# Minibinder mutations at the surface of a minor capsid protein

The target is a minor capsid protein, or possibly one domain of it. Its binding site combines an N-terminal strand, a short helical stretch and an adjoining sheet surface with both hydrophobic and charged side chains.

Target sequence: MAFAILRHSKRGALMNNLMIHSCTYEAPATSDRDGNKTYGAPVELQRVRVVMELATVRNNEGEAKNDVGTLYYTPFVSSPQIIPEELARVTWQGKTYTIRKVYPCYTQGGEVVHHYEAALV

Starting binder, 89 residues: SLERELTDEEVVEILSKAPGFVEIVFRYMLDFYEIIIREIEETDDYVDYEITATFTPYNPNKTITPTGDGTLTRDGNTYTFTETVRIPR

Folding the sequences together gives this model.
């Protein structure tokens, strides 16, 4: 029978070890005079985490019923350096999603963004 | 039962395939934690692991509501989350 015990810093920063995904990010589209929409140039995000959810209504934190997942991005680990934007396009495992909302999560001191949660639809 | 310690690679694989645990880590950020991973079943096709995380959240005022099948309990500011993960062989 196999086991592990992990405590606060035993195996390094826990979140950093789980940042194992890559995805394509395109900044929100702009419309030209003819109504054509053009997204930003594709950027390959490295060391992010994409968590897909069952189609279950999210709880009391004000999340939309139709969110299908979350993209986690941290300035400390993820590259290149971006600030995730609402209405941006994210491609993950061959499927394209739109960022509905971006929630900054701050360090304990409240002055530095530790990571972003981007709700995907 | 005879016990062996899991390797770092095994730990990362098990934790990364536990959607409830990953949600808690990323959405709520852990302040103080202890995580116990134990093999509970091994067959020719898979190994089942039980993950038990005891922790305090980074923000103690945020309500934790997991969306997966895992079990969350609370005693004061300390939470215990348990989830079973199946790893294919």
């Amino acid at each position: 029978m196999a086991f592990a015990i992990l405590r606060h810093s035993k195996r390094g920063a826990l979140m950093n070890n789980l940042m194992i995904h890559s995805c394509t990010y395109e900044a929100p589209a702009t419309s030209d005079r003819d109504g054509n929409k053009t997204y930003g140039a594709p950027v390959e995000l490295q060391r992010v985490r994409v968590v897909m959810e069952l189609a279950t209504v999210r709880n009391n934190e004000g999340e939309a019923k139709n969110d299908v997942g979350t993209l986690y991005y941290t300035p400390f680990v993820s590259s290149p350096q971006i600030i995730p934007e609402e209405l941006a396009r994210v491609t993950w495992q061959g499927k394209t999603y739109t960022i509905r909302k971006v929630y900054p999560c701050y360090t304990q001191g409240g002055e530095v963004v530790h990571h972003y949660e981007a709700a995907l639809v | 039962s005879l016990e062996r310690e899991l390797t770092d690679e095994e730990v990362v694989e098990i934790l990364s395939k536990a959607p409830g645990f990953v949600e808690i880590v990323f959405r709520y950020m852990l302040d103080f934690y202890e995580i116990i991973i134990r093999e509970i079943e091994e067959t020719d096709d898979y190994v089942d692991y039980e993950i038990t995380a005891t922790f305090t959240p980074y923000n103690p005022n945020k309500t934790i509501t997991p969306t997966g099948d895992g079990t969350l309990t609370r005693d004061g500011n300390t939470y215990t989350f348990t989830e079973t993960v199946r790893i294919p062989r």

All structures and binding effects here are computed, and none of these binders has been made or assayed. Every mutation is in the binder, and each mutant is built from and compared with the incumbent, the best design so far.

## The N-terminal contacts and surrounding loops

The first mutant is p.Leu2Ile/p.Asp8His/p.Phe26Leu/p.Arg38Ala. Binder Leu2 hydrogen-bonds through its backbone to target Met1, Asp8 has no stable partner, and Arg38 grazes target Ala2 and Phe3. Binder Phe26 lies against target Met15, Leu18, Met19, Arg49 and Tyr72. Predicted binding is reduced. Leu26 no longer reaches target Leu18 or Met19, and Ile2 loses the backbone bond. The smaller side chain at 26 may underfill its site, though the other mutations could contribute.

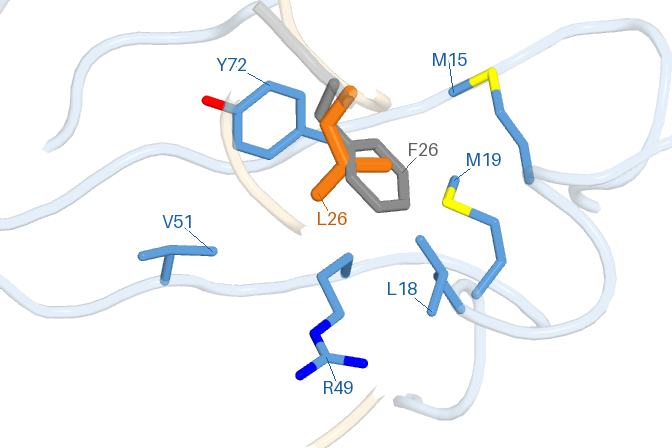
Close-up of p.Phe26Leu, with the old side chain gray, the new one orange and target residues, including Met15, Leu18, Met19 and Tyr72, blue. Dashes in these pictures mark polar contacts in a single prediction; a bond that most other predictions lack is treated as absent in the text.

In p.Arg4Ala/p.Tyr28Ile/p.Glu34Ile/p.Lys62Val, two of the replaced residues have steady contacts. Binder Arg4 pairs its backbone with target Met1 and Phe3, while Glu34 rests on target Ile5 and forms a salt bridge with Arg7. The mutant ranks worse, and no reliable complex is predicted. Isoleucine cannot form that salt bridge, which is one possible cause.

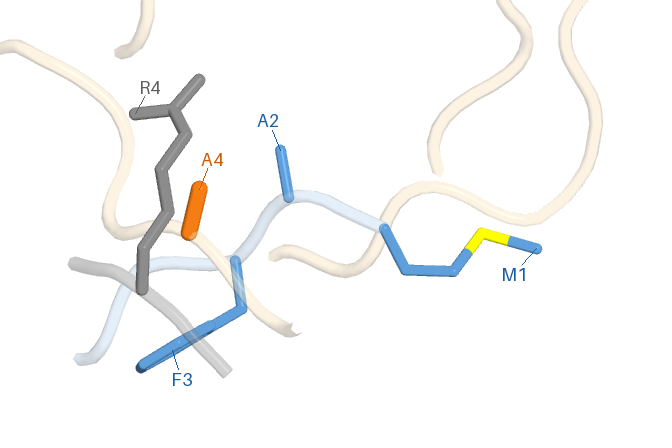
Close-up of p.Arg4Ala with target Met1, Ala2 and Phe3.

The mutant p.Leu2His/p.Met29Gln/p.Thr67Ser/p.Gly68Lys alters only loops. Binder Leu2 has its backbone bond to target Met1, Met29 brushes target His114, and the other two have no lasting contact. Predicted binding is improved, and all four mutations are carried forward. His2 keeps the bond, while Gln29 and Lys68 lightly touch target Arg11 and Leu54, respectively. The backbones of binder Val25, Phe26 and Tyr28 now hydrogen-bond to target Arg11, although bonds to target His115 and from binder Arg27 to target Tyr72 disappear. Seating this arginine at the end of the binder's second helix may explain the gain, but no single mutation can be credited.

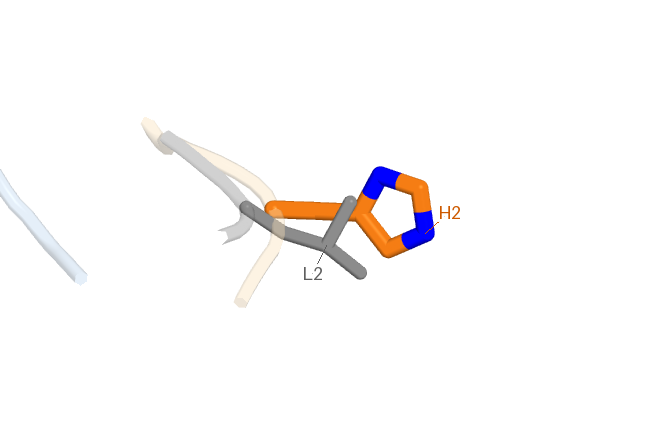
Close-up of p.Leu2His, with the old binder laid onto the new pose and no target residue near enough to draw.

## The first helix and the paired strands

Binder Ser16, in the first helix, makes a backbone hydrogen bond to target Arg49. Its mutation p.Ser16Gly is expected to hurt. The bond survives, but the binder's N-terminus rearranges: Arg4 loses its backbone bond to target Met1, and Leu6 loses its bond to target Phe3. The cost may come from this altered strand pairing.

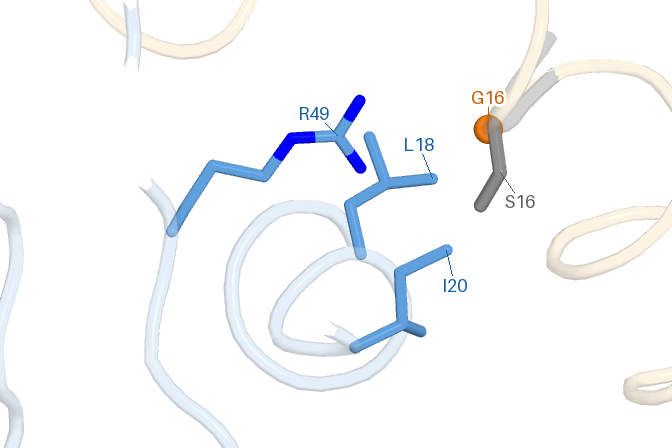
Close-up of p.Ser16Gly with target Leu18, Ile20 and Arg49.

Next, p.Arg4Glu reverses the charge of a strand residue that bonds to target Met1 and Phe3 and leans on Ala2. Predicted binding is essentially unchanged, and the incumbent stays. Glu4 drops the Ala2 contact but keeps the backbone bonds, suggesting that the main chain does the work here.

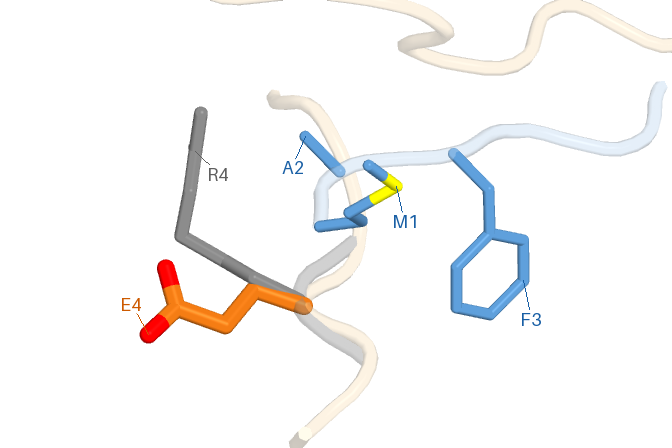
Close-up of p.Arg4Glu with target Met1, Ala2 and Phe3.

The mutant p.His2Asp/p.Tyr33Glu/p.Glu39Gln/p.Tyr58Asp changes three residues with backbone bonds to the target: His2 to target Met1, Tyr33 to target His8, on which it also rests, and Glu39 to target Ala2. Binder Tyr58 has no steady contact. This combination is inferior by the score. Those bonds remain, and Gln39 reproduces the glutamate's contacts. However, Glu33 does not pack against target His8, and binder Val25 loses target Arg11 and Met15. Removal of the aromatic ring is one plausible contributor.

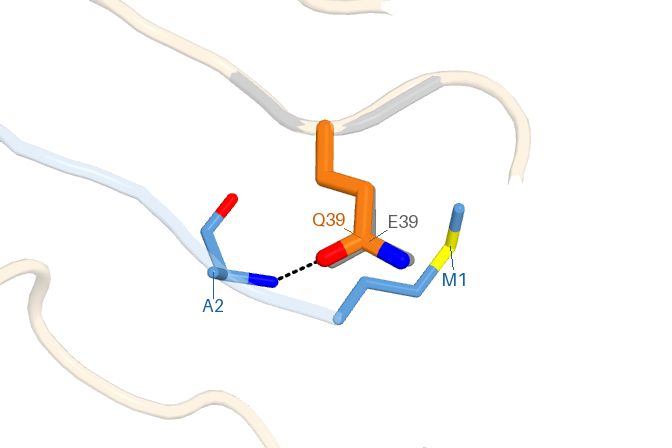
Close-up of p.Glu39Gln with target Met1 and Ala2, the old binder laid onto the new pose.

## The second helix and the strand edge

The mutant p.His2Leu/p.Phe26Leu/p.Arg27Asn/p.Glu39Ile spans the interface. Binder His2 and Glu39 hold the target's N-terminus, Phe26 sits among target Met15, Leu18, Met19 and Tyr72, and Arg27 forms a salt bridge with target Glu53. It is predicted to be severely damaging, and the binder finds no dependable placement. Losing the ring and the positive charge together may undermine the second helix's hold.

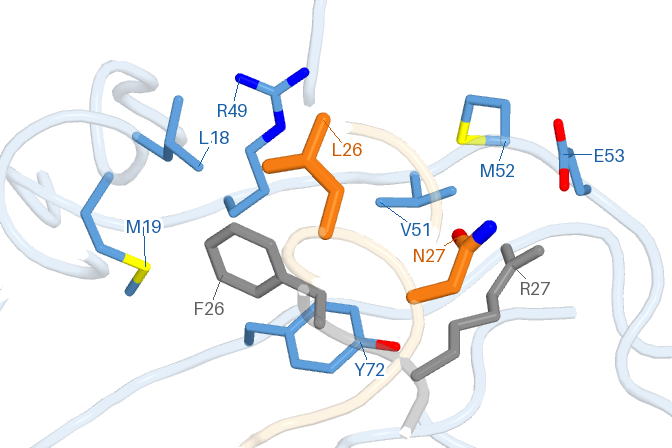
Close-up of p.Phe26Leu/p.Arg27Asn with target residues including Leu18, Met19, Glu53 and Tyr72.

With p.Arg4Val, a small branched residue replaces the arginine paired with target Met1 and Phe3. The change is predicted to be tolerated but does not displace the incumbent. Like glutamate, valine preserves the backbone bonds without packing on target Ala2, again implying a permissive position.

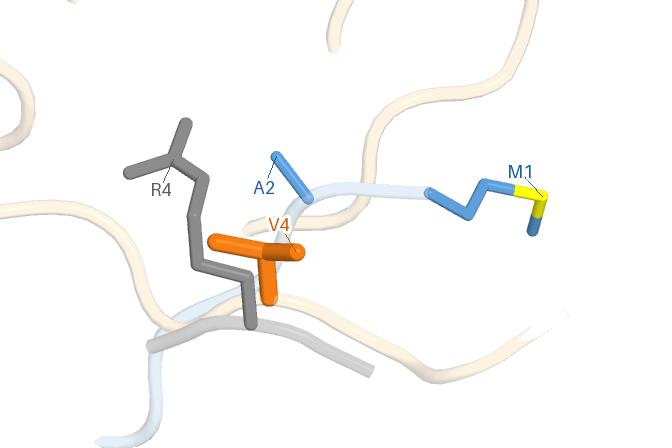
Close-up of p.Arg4Val with target Met1 and Ala2.

In p.Val25Leu/p.Asp69Gly, the valine contacts target Leu14, Met15 and Leu18 and bonds through its backbone to Arg11, whereas the aspartate has no steady partner. The pair ranks worse. Leu25 adds packing against target Arg11, but binder Val22 leaves target Arg49 and binder Phe32 loses a backbone bond to target Ser9. The larger side chain may displace its neighbors in this pose, although the glycine could also matter.

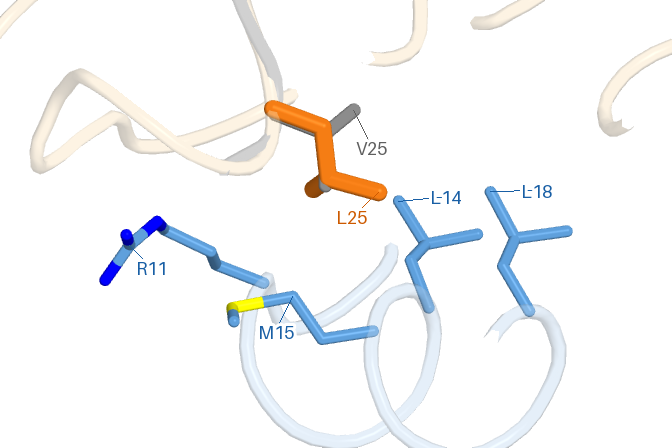
Close-up of p.Val25Leu with target Arg11, Leu14, Met15 and Leu18, the old binder laid onto the new pose.

The single mutation p.Arg27Trp replaces the binder's salt-bridge partner for target Glu53. Predicted binding is greatly reduced. Trp27 only skims target Tyr72 and Glu117. A bulky neutral ring apparently cannot substitute for a flexible cation near these two target glutamates.

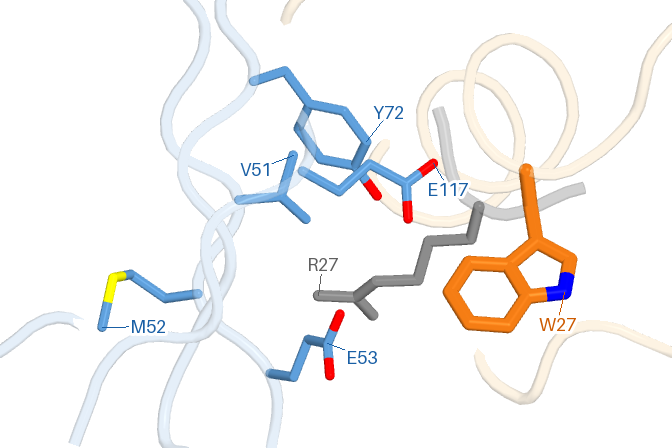
Close-up of p.Arg27Trp with target residues including Glu53, Tyr72 and Glu117.

The mutant p.Ser1His/p.Val25Leu combines a terminal residue that grazes target Met1 with the valine facing the target's helix. It is expected to hurt binding. His1 remains marginal, Leu25 again packs against target Arg11, and binder Lys68 gains a salt bridge with target Glu53. Binder Val22 once more loses target Arg49, so a shared cost of leucine in this pose is possible.

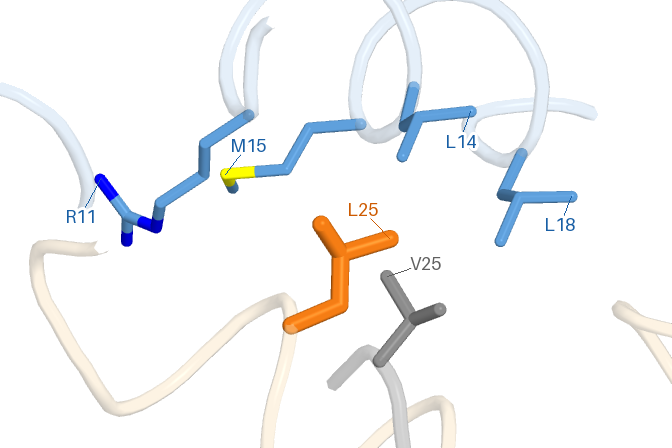
Close-up of p.Val25Leu with target Arg11, Leu14, Met15 and Leu18.

## Hydrophobic positions in the helices and strands

Binder Leu15, in the first helix, makes only slight contact with target Leu18. The mutant p.Leu15Asp ranks far worse. The pose shifts, and binder His2 and Arg4 lose their backbone bonds to the target's N-terminal strand. The leucine probably supports the binder's own packing, which a charged residue would disturb.

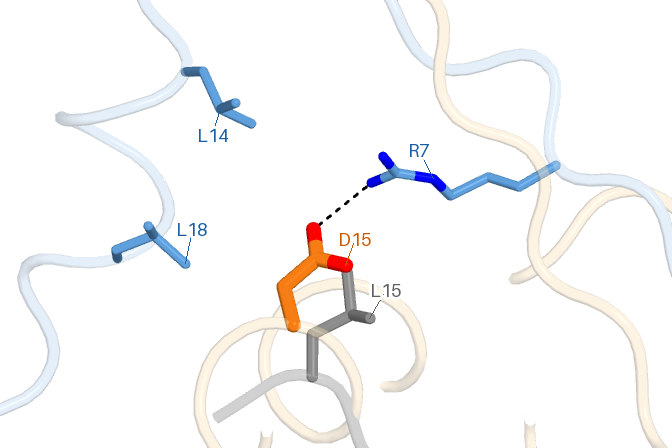
Close-up of p.Leu15Asp with target Arg7, Leu14 and Leu18.

The conservative p.Leu6Met affects a residue that covers target Ala2, Phe3 and Ala4 and shares a backbone bond with Phe3. Predicted binding is reduced. Methionine retains all these contacts, while binder Glu34 loses its packing on target Ile5. The contacts do not clearly account for the result.

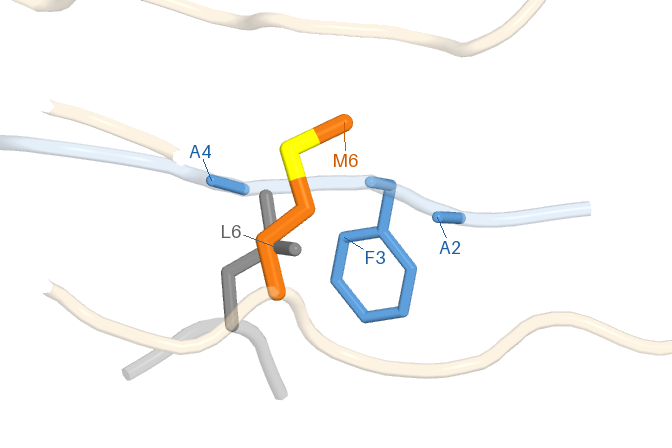
Close-up of p.Leu6Met with target Ala2, Phe3 and Ala4.

In p.Arg4Leu/p.Ser16Phe, both original residues make backbone bonds, Arg4 to target Met1 and Phe3, and Ser16 to target Arg49. This mutant is inferior by the score. The pose moves, Phe16 has no stable contact, and Leu4 packs on target Ala2 to Ala4 while binder Leu6 loses its bond to target Phe3. Because position 4 accepts other substitutions, bulk at 16 is the likelier cause, though it is not isolated.

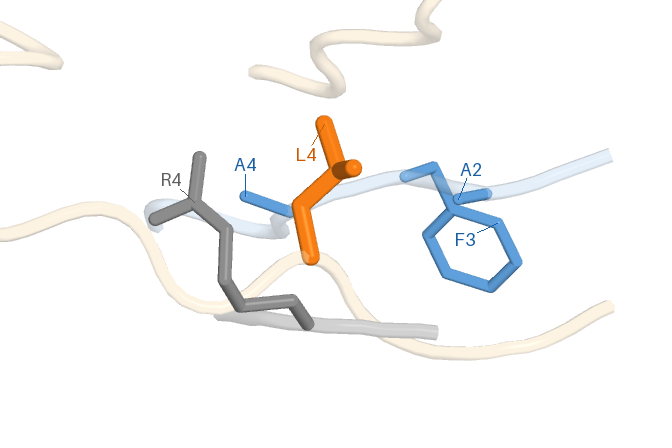
Close-up of p.Arg4Leu with target Ala2, Phe3 and Ala4, the old binder laid onto the new pose.

The mutant p.Phe21Ser/p.Ile35Val shrinks two hydrophobic residues. Binder Phe21 just reaches target Leu18, while Ile35 pairs with the backbone of target Leu6 and rests against Leu14. The change is predicted to be highly damaging, with no trustworthy complex. As with Leu15, a lightly contacting residue such as Phe21 may be needed to hold the binder's shape.

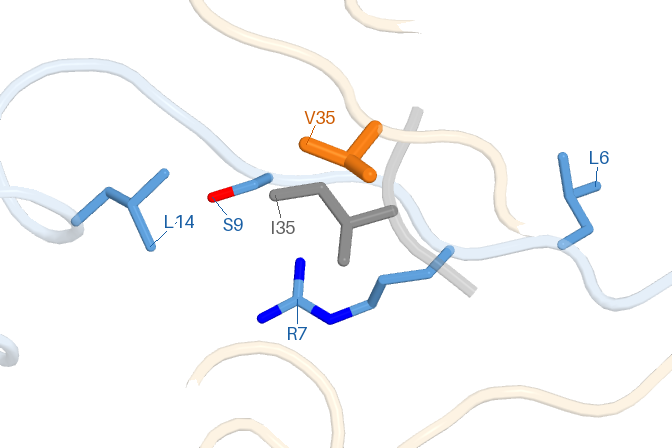
Close-up of p.Ile35Val with target Leu6, Arg7, Ser9 and Leu14.

The mutant p.Ser16Gly/p.Ile37Leu changes residues whose backbones bond to target Arg49 and Ala4, respectively. It is predicted to be advantageous and becomes the incumbent. Both bonds persist, and the second helix resettles: binder Pro19 meets target Val51 and Glu53, Val22 moves from target Arg49 to Val51, and Phe26 releases target Leu18 and Arg49. Since p.Ser16Gly alone ranks worse on the same background, Leu37 makes the difference, either by itself or together with the glycine.

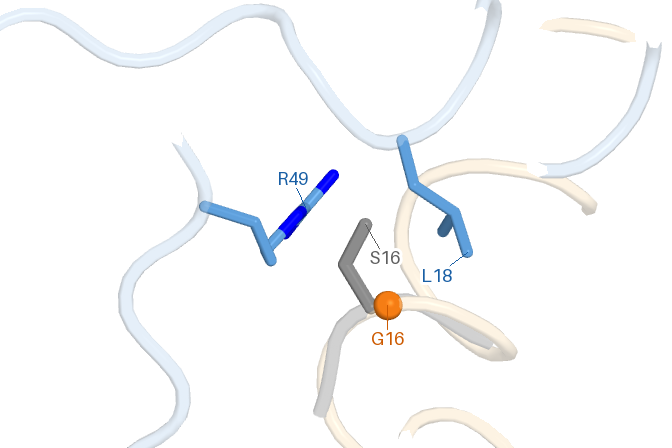
Close-up of p.Ser16Gly with target Leu18 and Arg49, the old binder laid onto the new pose.

On this background, p.Val25Leu alone replaces a valine that contacts target Leu14 and Met15 and bonds to Arg11. The mutant ranks better and is kept. Leu25 preserves these contacts and adds packing on target Arg11, while binder Ile35 loses target Leu14. The resettled helix may leave room for leucine, and Val22 no longer has an Arg49 contact to lose. The mutations paired with it earlier could also explain the contrast.

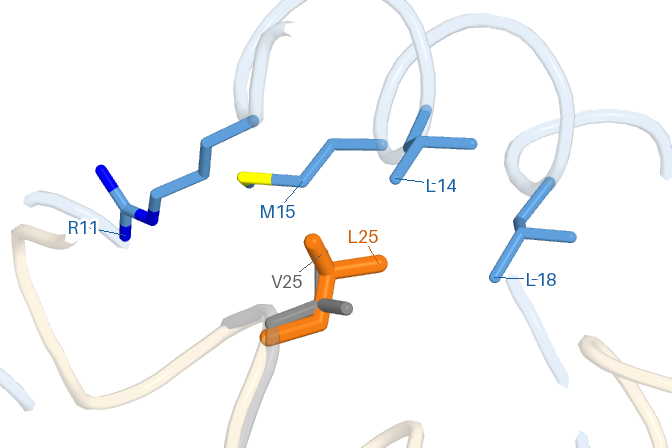
Close-up of p.Val25Leu with target Arg11, Leu14, Met15 and Leu18.

## The complete interface

The best design carries p.Leu2His/p.Ser16Gly/p.Val25Leu/p.Met29Gln/p.Ile37Leu/p.Thr67Ser/p.Gly68Lys. It ranks far better than the start, and its interface is predicted with confidence.

Final binder: SHERELTDEEVVEILGKAPGFVEILFRYQLDFYEIILREIEETDDYVDYEITATFTPYNPNKTITPSKDGTLTRDGNTYTFTETVRIPR

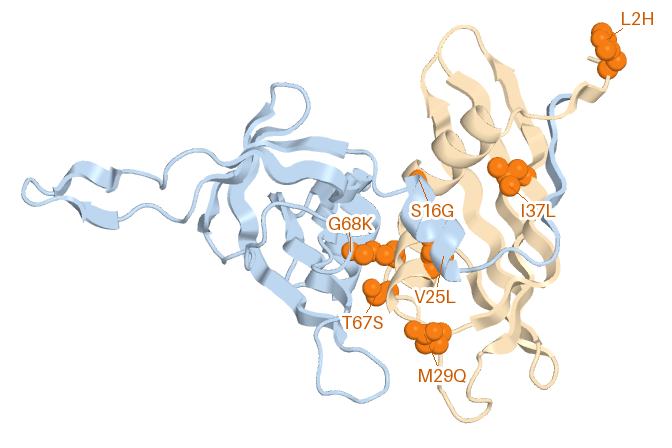
The whole final complex, with the target pale blue, the binder pale orange and side chains that differ from the start as orange spheres.

The predictions favor extensive backbone pairing with target Met1 to His8, supplied by binder positions 2, 4, 6, 32, 33, 35, 37 and 39. Position 4 accepts varied side chains, whereas position 6 prefers leucine to methionine. Binder Tyr33 against target His8 and Glu34 opposite target Arg7 appear worth keeping, although neither is changed alone.

On the second helix, the predictions favor backbone bonds from positions 25, 26 and 28 to target Arg11, joined in the final design by a hydrogen bond from Gln29. Position 26 appears to need an aromatic ring among target Met15, Met19 and Tyr72. Leucine at 25 suits target Arg11, Leu14 and Met15 once Gly16 and Leu37 are present. Positive side chains complement the acidic patch, with binder Arg27 finally pairing with target Glu117 and Lys68 with target Glu53.

The predictions disfavor tryptophan at binder position 27 and aspartate at 15. Less certainly, they argue against bulk at 16 and against shrinking Phe21 and Ile35 together.